# Editing a minibinder against a MarR family regulator

The target is a DNA-binding MarR family transcriptional regulator from Bacillota.

Target sequence: MEGFFQNYLRLYRSLITSLNELMSIYQLSYSLWQVIFYIKNYGPSTLVDISNYYNVEKPTITRRVHRLEELQFVVQIPGKDRREKIIQLTELGEQIYKECRTKITNLETNVMEGLSKEEQIITYQTLPKIQNNIMKREDSKSE

Starting binder: QSLDQFADELDDLLEQEAAFAAFNPELREEVRQLQRELYAIARPAGSGESEAQIRARLREIHRRAQRIMRRIDRAIERQ

Predicted structure:
């Protein structure tokens, strides 16, 4: 297989560049977007929840959340039964998510232009299989 | 370029490197160390450092991240 990882790296960098350009209007980056995306899809969350999901160390997630708070896209509220804080989207954060989601969806459509439905289905099915092969050794133990 | 924007761009770069370093424990740990250093620089106000000092530290992290990316690229090409 000629250059799979090299081709993947080129594709990934191109996608991240395009996503960052879309998000720059809102002072967002792809890494900041990931936090908003998580909270939108899984609801109010702790730093540990987000850290575990992305497999990113908690201090890094802490920085991203602080940046989002400065932008007023999230707030931290008291948890019910614990001292830890729950991170939640603000009304502005919800609006920004909706606008960014629309632009991202348009980009996804555009990058698939010219591919047959079969090619798109094969691509969509193959990438998660490759990801799973990468991650399988990390899940050797029961969760 | 604001310091916050520069730090956000470095955060994105290090996240990309972490994804590609997943198969190499030594590279993965080097990337995690840079992520920790970035966090220490971007901590809340009150650090006492000037904007120029912070920018110089961010540039140093950037140079080290670029060296890691070249090592990742070479490792991938040898596969």

All structures and binding effects described here are computational predictions, not measurements.

## Step 1: positions 16 and 76

The binder edits p.Gln16Ile/p.Ile76Leu are predicted to be harmful. Ile16 in helix 1 lies against target Tyr12 and Ile16, as glutamine does, and Leu76 in helix 3 still meets target Phe5. Binder Tyr39 even gains contact with target Arg63, so the contacts do not explain the decline. The starting binder remains the working design.

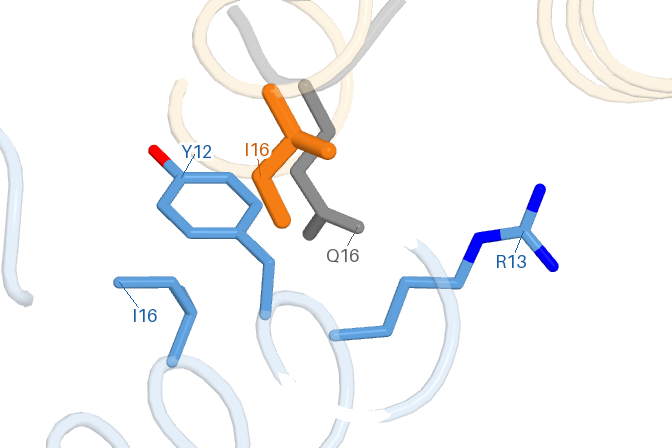
The p.Gln16Ile edit beside target Tyr12, Arg13 and Ile16, with the old side chain gray, the new one orange and target residues blue. The close-ups each come from a single predicted structure, whose polar contacts are dashed; the text counts only contacts that most of the models share.

## Step 2: positions 15 and 76

With p.Glu15Arg/p.Ile76Lys, the modelled interaction gets much weaker, and the binder cannot be placed reliably. The pair puts positive charges where Glu15 forms a salt bridge with target Arg64 and where Ile76 rests on target Phe5. Either mismatch could be responsible, and neither edit is kept.

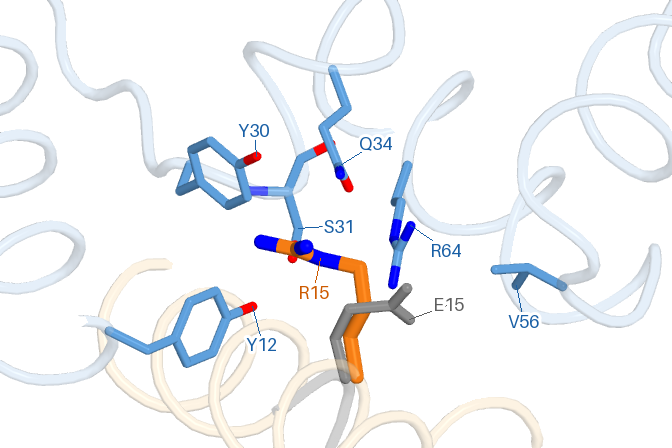
The p.Glu15Arg edit near target Ser31, Gln34 and Arg64, with the variant laid onto the earlier pose.

## Step 3: position 12

The edit p.Asp12Ser weakens the modelled interaction and is dropped. Asp12 in helix 1 hydrogen-bonds to target Asn20 and Ser31, including the latter's backbone. Serine keeps the Ser31 bonds but trades target Asn20 for Ser29, suggesting that aspartate's reach or charge suits this polar site better.

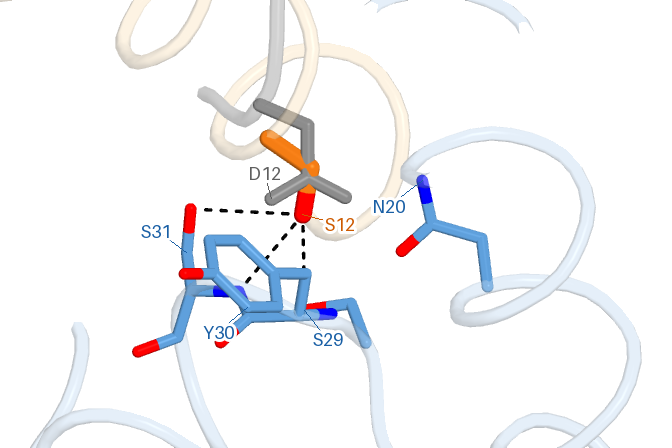
The p.Asp12Ser edit among target Asn20, Ser29, Tyr30 and Ser31.

## Step 4: positions 19 and 20

The pair p.Ala19Val/p.Phe20Leu is predicted to be helpful and enters the working design. In helix 1, Val19 reaches target Tyr12, where alanine makes no lasting contact. Leu20 keeps phenylalanine's contacts with target Leu9 and Tyr12 while exchanging target Tyr8 for Arg13. The aliphatic pair may fit this largely hydrophobic patch better, although binder Arg32 and Met69 lose their packing against the target.

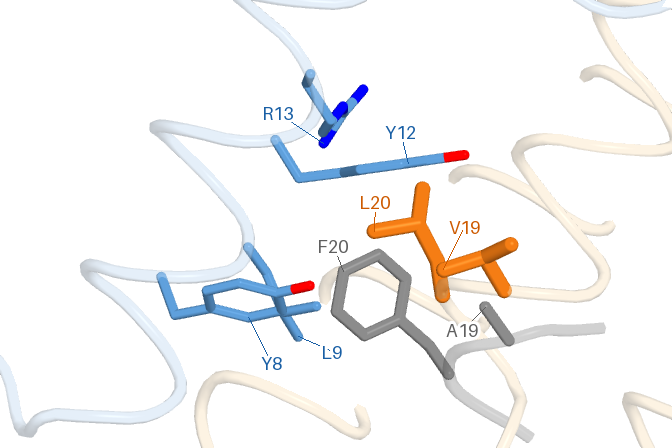
The p.Ala19Val/p.Phe20Leu edits beside target Tyr8, Leu9, Tyr12 and Arg13.

## Step 5: position 8

After p.Asp8Ala, the modelled interaction is far weaker, so aspartate stays. Asp8 in helix 1 forms salt bridges with target Arg63 and Arg67, whereas alanine only grazes Arg63. The binder shifts, and its Asp4 loses target Arg67. Asp8 therefore appears to anchor the helix on this basic surface.

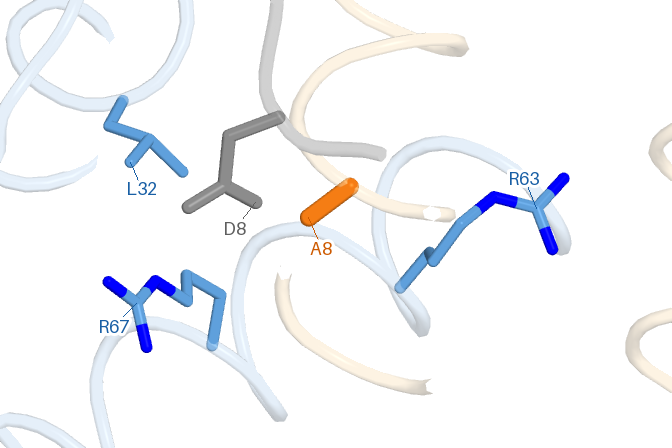
The p.Asp8Ala edit near target Leu32, Arg63 and Arg67.

## Step 6: position 15

The edit p.Glu15Phe is predicted to be very harmful and is discarded. No dependable binding arrangement emerges. Phenylalanine cannot replace the glutamate's salt bridge with target Arg64, and its ring may also crowd the site.

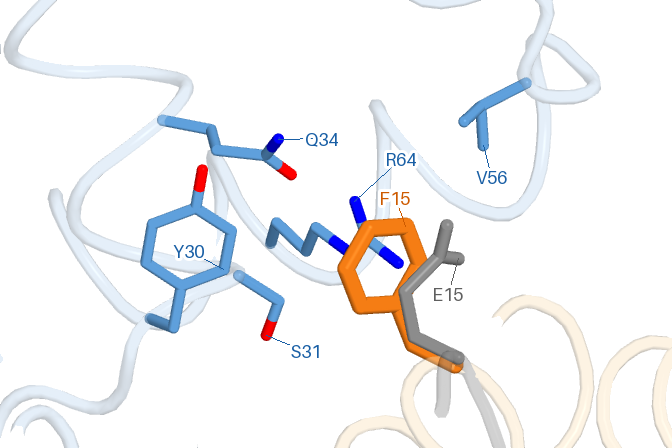
The p.Glu15Phe edit near target Tyr30, Ser31, Gln34, Val56 and Arg64.

## Step 7: positions 23 and 77

Together, p.Phe23Asp/p.Glu77Gln are predicted to be harmless, with no clear gain, and are not adopted. Binder loop position 23 gives up its contact with target Phe5, while position 77 in helix 3 only brushes target Gln6 before and after. Both positions seem peripheral.

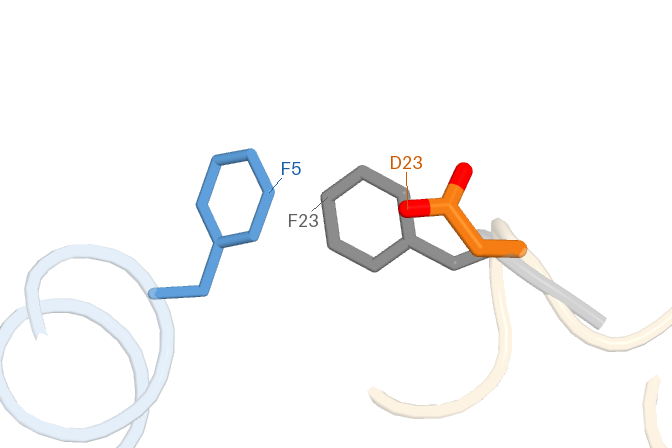
The p.Phe23Asp edit beside target Phe5.

## Step 8: position 35

The modelled interaction gets weaker with p.Gln35Asp, which is set aside. Gln35 in helix 2 hardly meets target Thr60. Aspartate hydrogen-bonds to it but brings a negative charge close to target Glu57, and binder Asp4 loses its salt bridge with target Arg67. These costs plausibly outweigh the new bond.

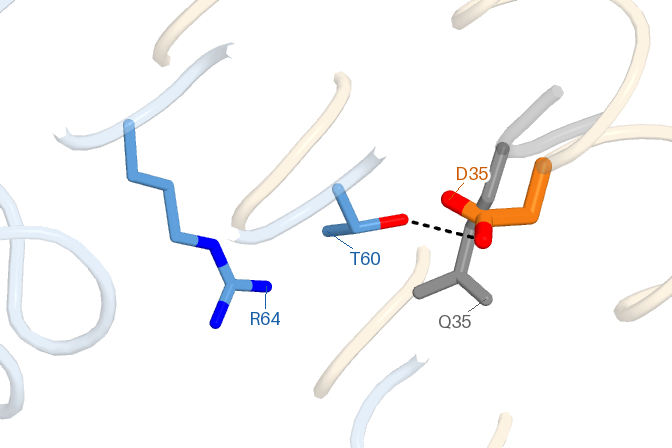
The p.Gln35Asp edit near target Thr60 and Arg64.

## Step 9: positions 15 and 42

The combination p.Glu15Trp/p.Ala42Arg is predicted to be highly harmful and is rejected. The binder's placement becomes uncertain. Tryptophan removes the acid paired with target Arg64, and arginine adds bulk and positive charge where Ala42 in helix 2 meets target Arg63. Step 6 suggests that position 15 could suffice to explain the loss, leaving the effect of Arg42 unknown.

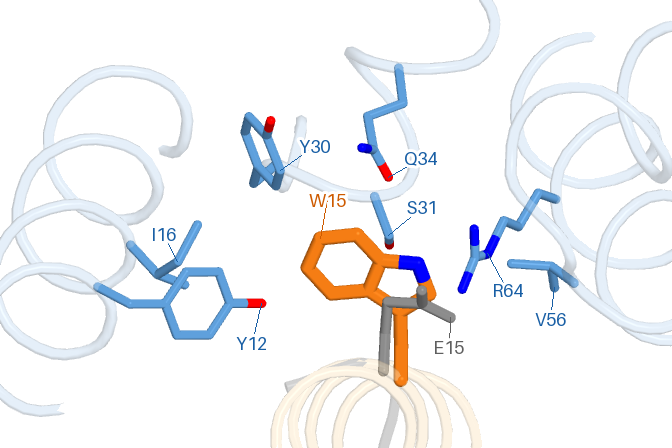
The p.Glu15Trp edit near target Tyr12, Ser31, Gln34 and Arg64.

## Step 10: position 73

With p.Asp73Gln, the modelled interaction weakens, and the working design is unchanged. Asp73 in helix 3 forms a salt bridge with target Arg13, which neutral glutamine scarcely contacts. The lost charge pairing is the likely cause, despite a new contact between binder Tyr39 and target Arg63.

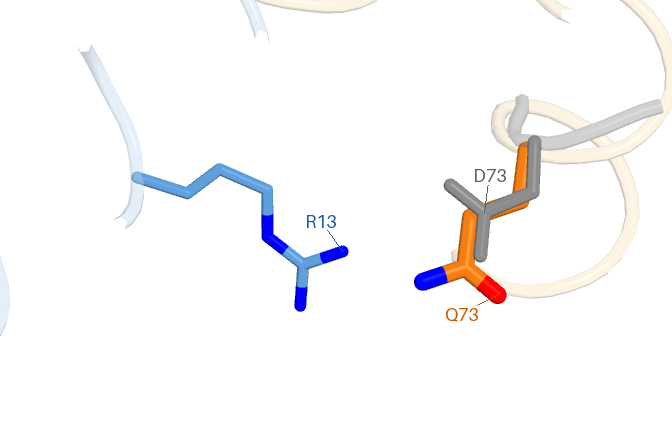
The p.Asp73Gln edit beside target Arg13.

## Step 11: position 36

The edit p.Arg36Ser makes the modelled interaction much weaker and is not retained. Arg36 in helix 2 pairs with target Glu57, while the short, neutral serine holds no steady contact. Binder Asp4, Asp11 and Tyr39 also lose contacts, so this salt bridge may steady the wider interface.

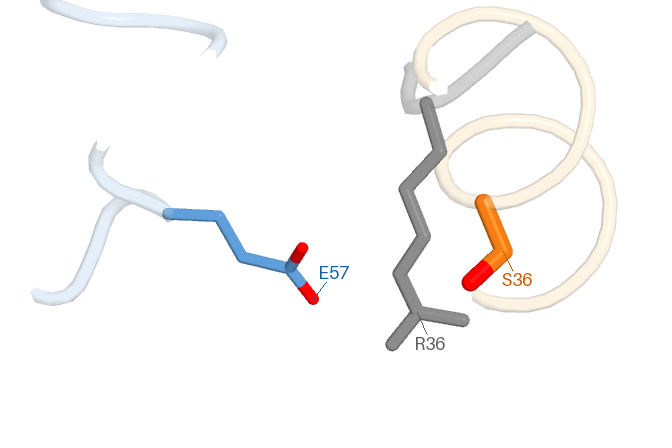
The p.Arg36Ser edit near target Glu57.

## Step 12: position 20

The reversion p.Leu20Phe is predicted to be very harmful, and leucine stays. Either side chain contacts target Leu9, Tyr12 and Arg13, so the partners alone do not account for the loss. Alongside binder Val19, leucine's shape appears to fit better than the ring, and valine alone does not reproduce the gain of step 4.

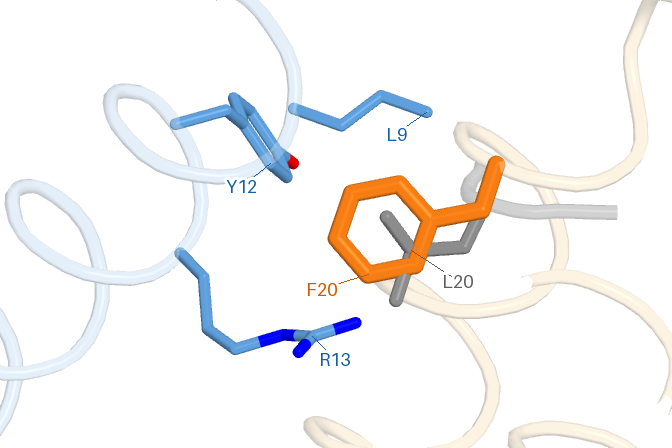
The p.Leu20Phe edit against target Leu9, Tyr12 and Arg13.

## Step 13: positions 12 and 38

A large weakening of the modelled interaction follows p.Asp12Pro/p.Leu38Val, and both edits are dropped. The complex has no reliable geometry. Proline cannot make aspartate's hydrogen bonds to target Asn20 and Ser31 and may distort helix 1. Leu38 in helix 2 only skims target Arg63, making proline the likelier cause, though it is not tested alone.

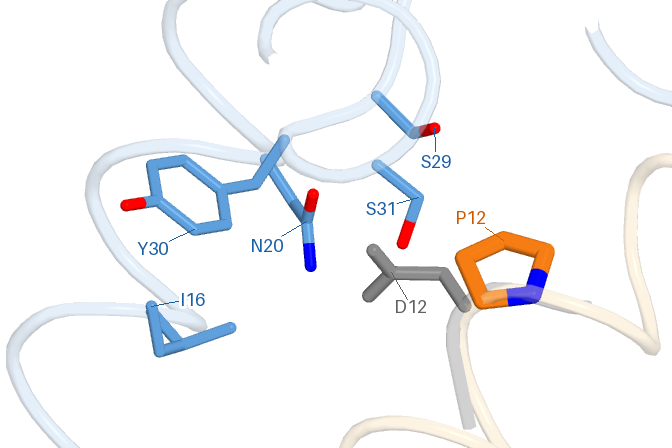
The p.Asp12Pro edit near target Asn20, Ser29, Tyr30 and Ser31.

## Step 14: position 8

The edit p.Asp8Glu is predicted to be harmful and is not kept. Glutamate lies against target Leu32 and Arg63 but lacks aspartate's salt bridges with target Arg63 and Arg67. Binder Asp4 loses target Arg67 too, although other contacts form elsewhere. Taken with step 5, this suggests that the site needs both the charge and the length of aspartate.

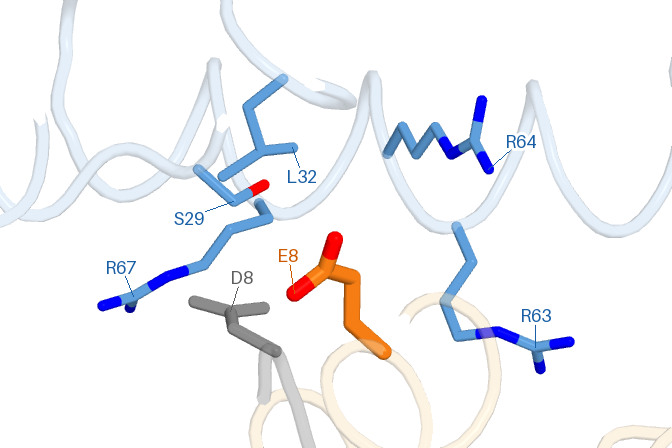
The p.Asp8Glu edit near target Leu32, Arg63, Arg64 and Arg67.

## Step 15: position 15

The modelled interaction gets stronger with p.Glu15Asp, which joins the working design. Aspartate preserves the salt bridge with target Arg64 and adds packing against target Ser31, while binder Asp12 gives up a hydrogen bond to that serine. A compact acid seems to fit best, consistent with the losses seen in variants carrying arginine, phenylalanine or tryptophan here.

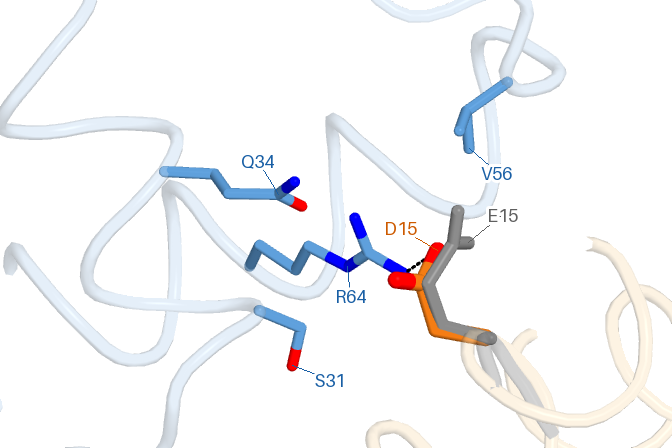
The p.Glu15Asp edit among target Ser31, Gln34, Val56 and Arg64.

## Step 16: position 74

The edit p.Arg74Ala leaves the modelled interaction about the same and is not carried forward. Neither side chain at this helix 3 position engages the target consistently. Binder Asp8 loses a contact with target Leu32, at no evident cost.

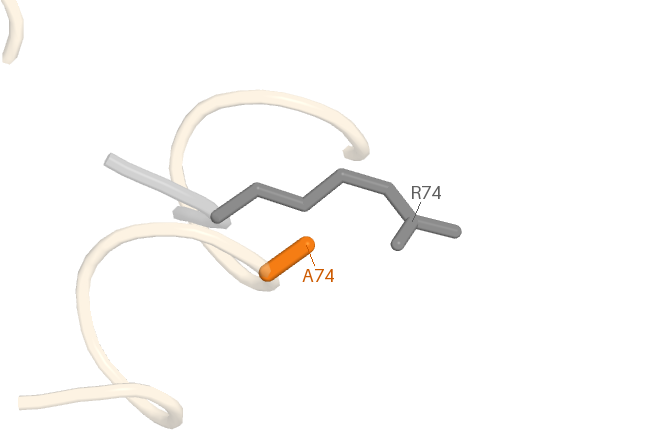
The p.Arg74Ala edit, with no target residue close enough to be drawn.

## Step 17: positions 4 and 42

The pair p.Asp4Ser/p.Ala42Ser is predicted to be helpful and becomes part of the working design. Ser4 in helix 1 still rests on target Arg67, giving up the salt bridge but removing a negative charge near target Glu70. Ser42 adds a hydrogen bond to alanine's packing against target Arg63, and binder Asp11 gains one to target Ser31. The benefit could come from less repulsion, the new bonds or both.

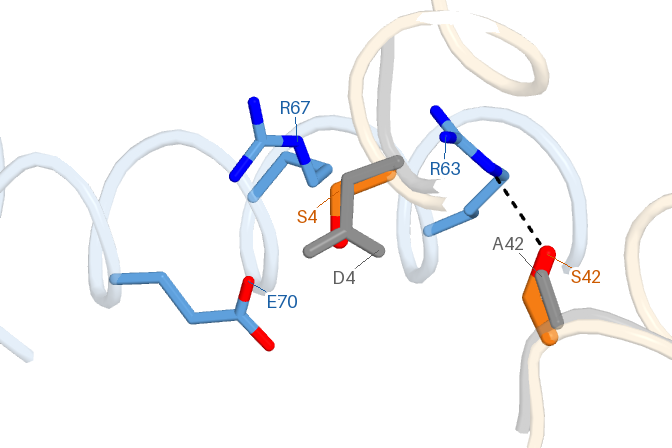
The p.Asp4Ser/p.Ala42Ser edits near target Arg63, Arg67 and Glu70.

## Step 18: positions 60 and 77

The edits p.Glu60Asp/p.Glu77Ala are predicted to be harmless but bring no clear benefit, and are left out. Both lie in helix 3, where neither glutamate has a stable target contact. Asp60 has none either, and Ala77 only grazes target Gln6. A new hydrogen bond from the backbone of binder Ile76 to that glutamine makes little apparent difference.

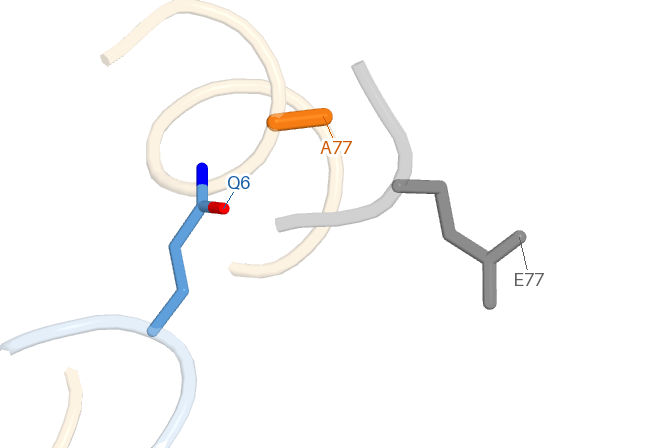
The p.Glu77Ala edit near target Gln6, with the old binder laid onto the new pose.

## The resulting design and what the target favors

The best design is that of step 17, carrying p.Asp4Ser/p.Glu15Asp/p.Ala19Val/p.Phe20Leu/p.Ala42Ser. Its modelled interaction is much stronger than that of the starting binder, and its interface is predicted with confidence.

Final binder: QSLSQFADELDDLLDQEAVLAAFNPELREEVRQLQRELYAISRPAGSGESEAQIRARLREIHRRAQRIMRRIDRAIERQ

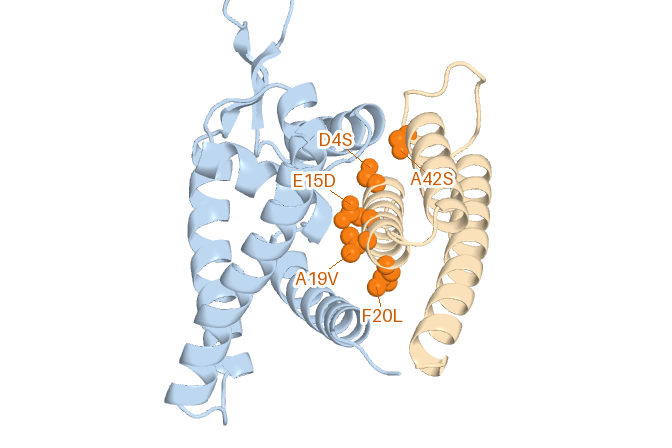
The final complex, with the target pale blue, the binder pale orange and side chains that differ from the start as orange spheres.

The predictions favor short acids along binder helix 1: Asp8 for target Arg63 and Arg67, Asp15 for target Arg64, and Asp12 for target Asn20 and the backbone of target Tyr30 and Ser31. Binder Asp11 also pairs with target Arg64, though it is never varied. On the other helices, they favor a base at position 36 for target Glu57 and an acid at 73 for target Arg13.

Around target Leu9 and Tyr12, the preferred packing comes from binder Leu20 alongside Val19, with Gln16 retained nearby. Small polar serines at binder positions 4 and 42 are favored as a pair, while the edits tried at 23, 60, 74 and 77 matter little.

The predictions argue against shortening Arg36, neutralizing Asp73, or replacing Asp8 or Asp12, even with glutamate at 8 or serine at 12. They also disfavor bulky, non-acidic side chains at binder position 15, phenylalanine at 20 beside Val19, and an acid at 35, close to target Glu57.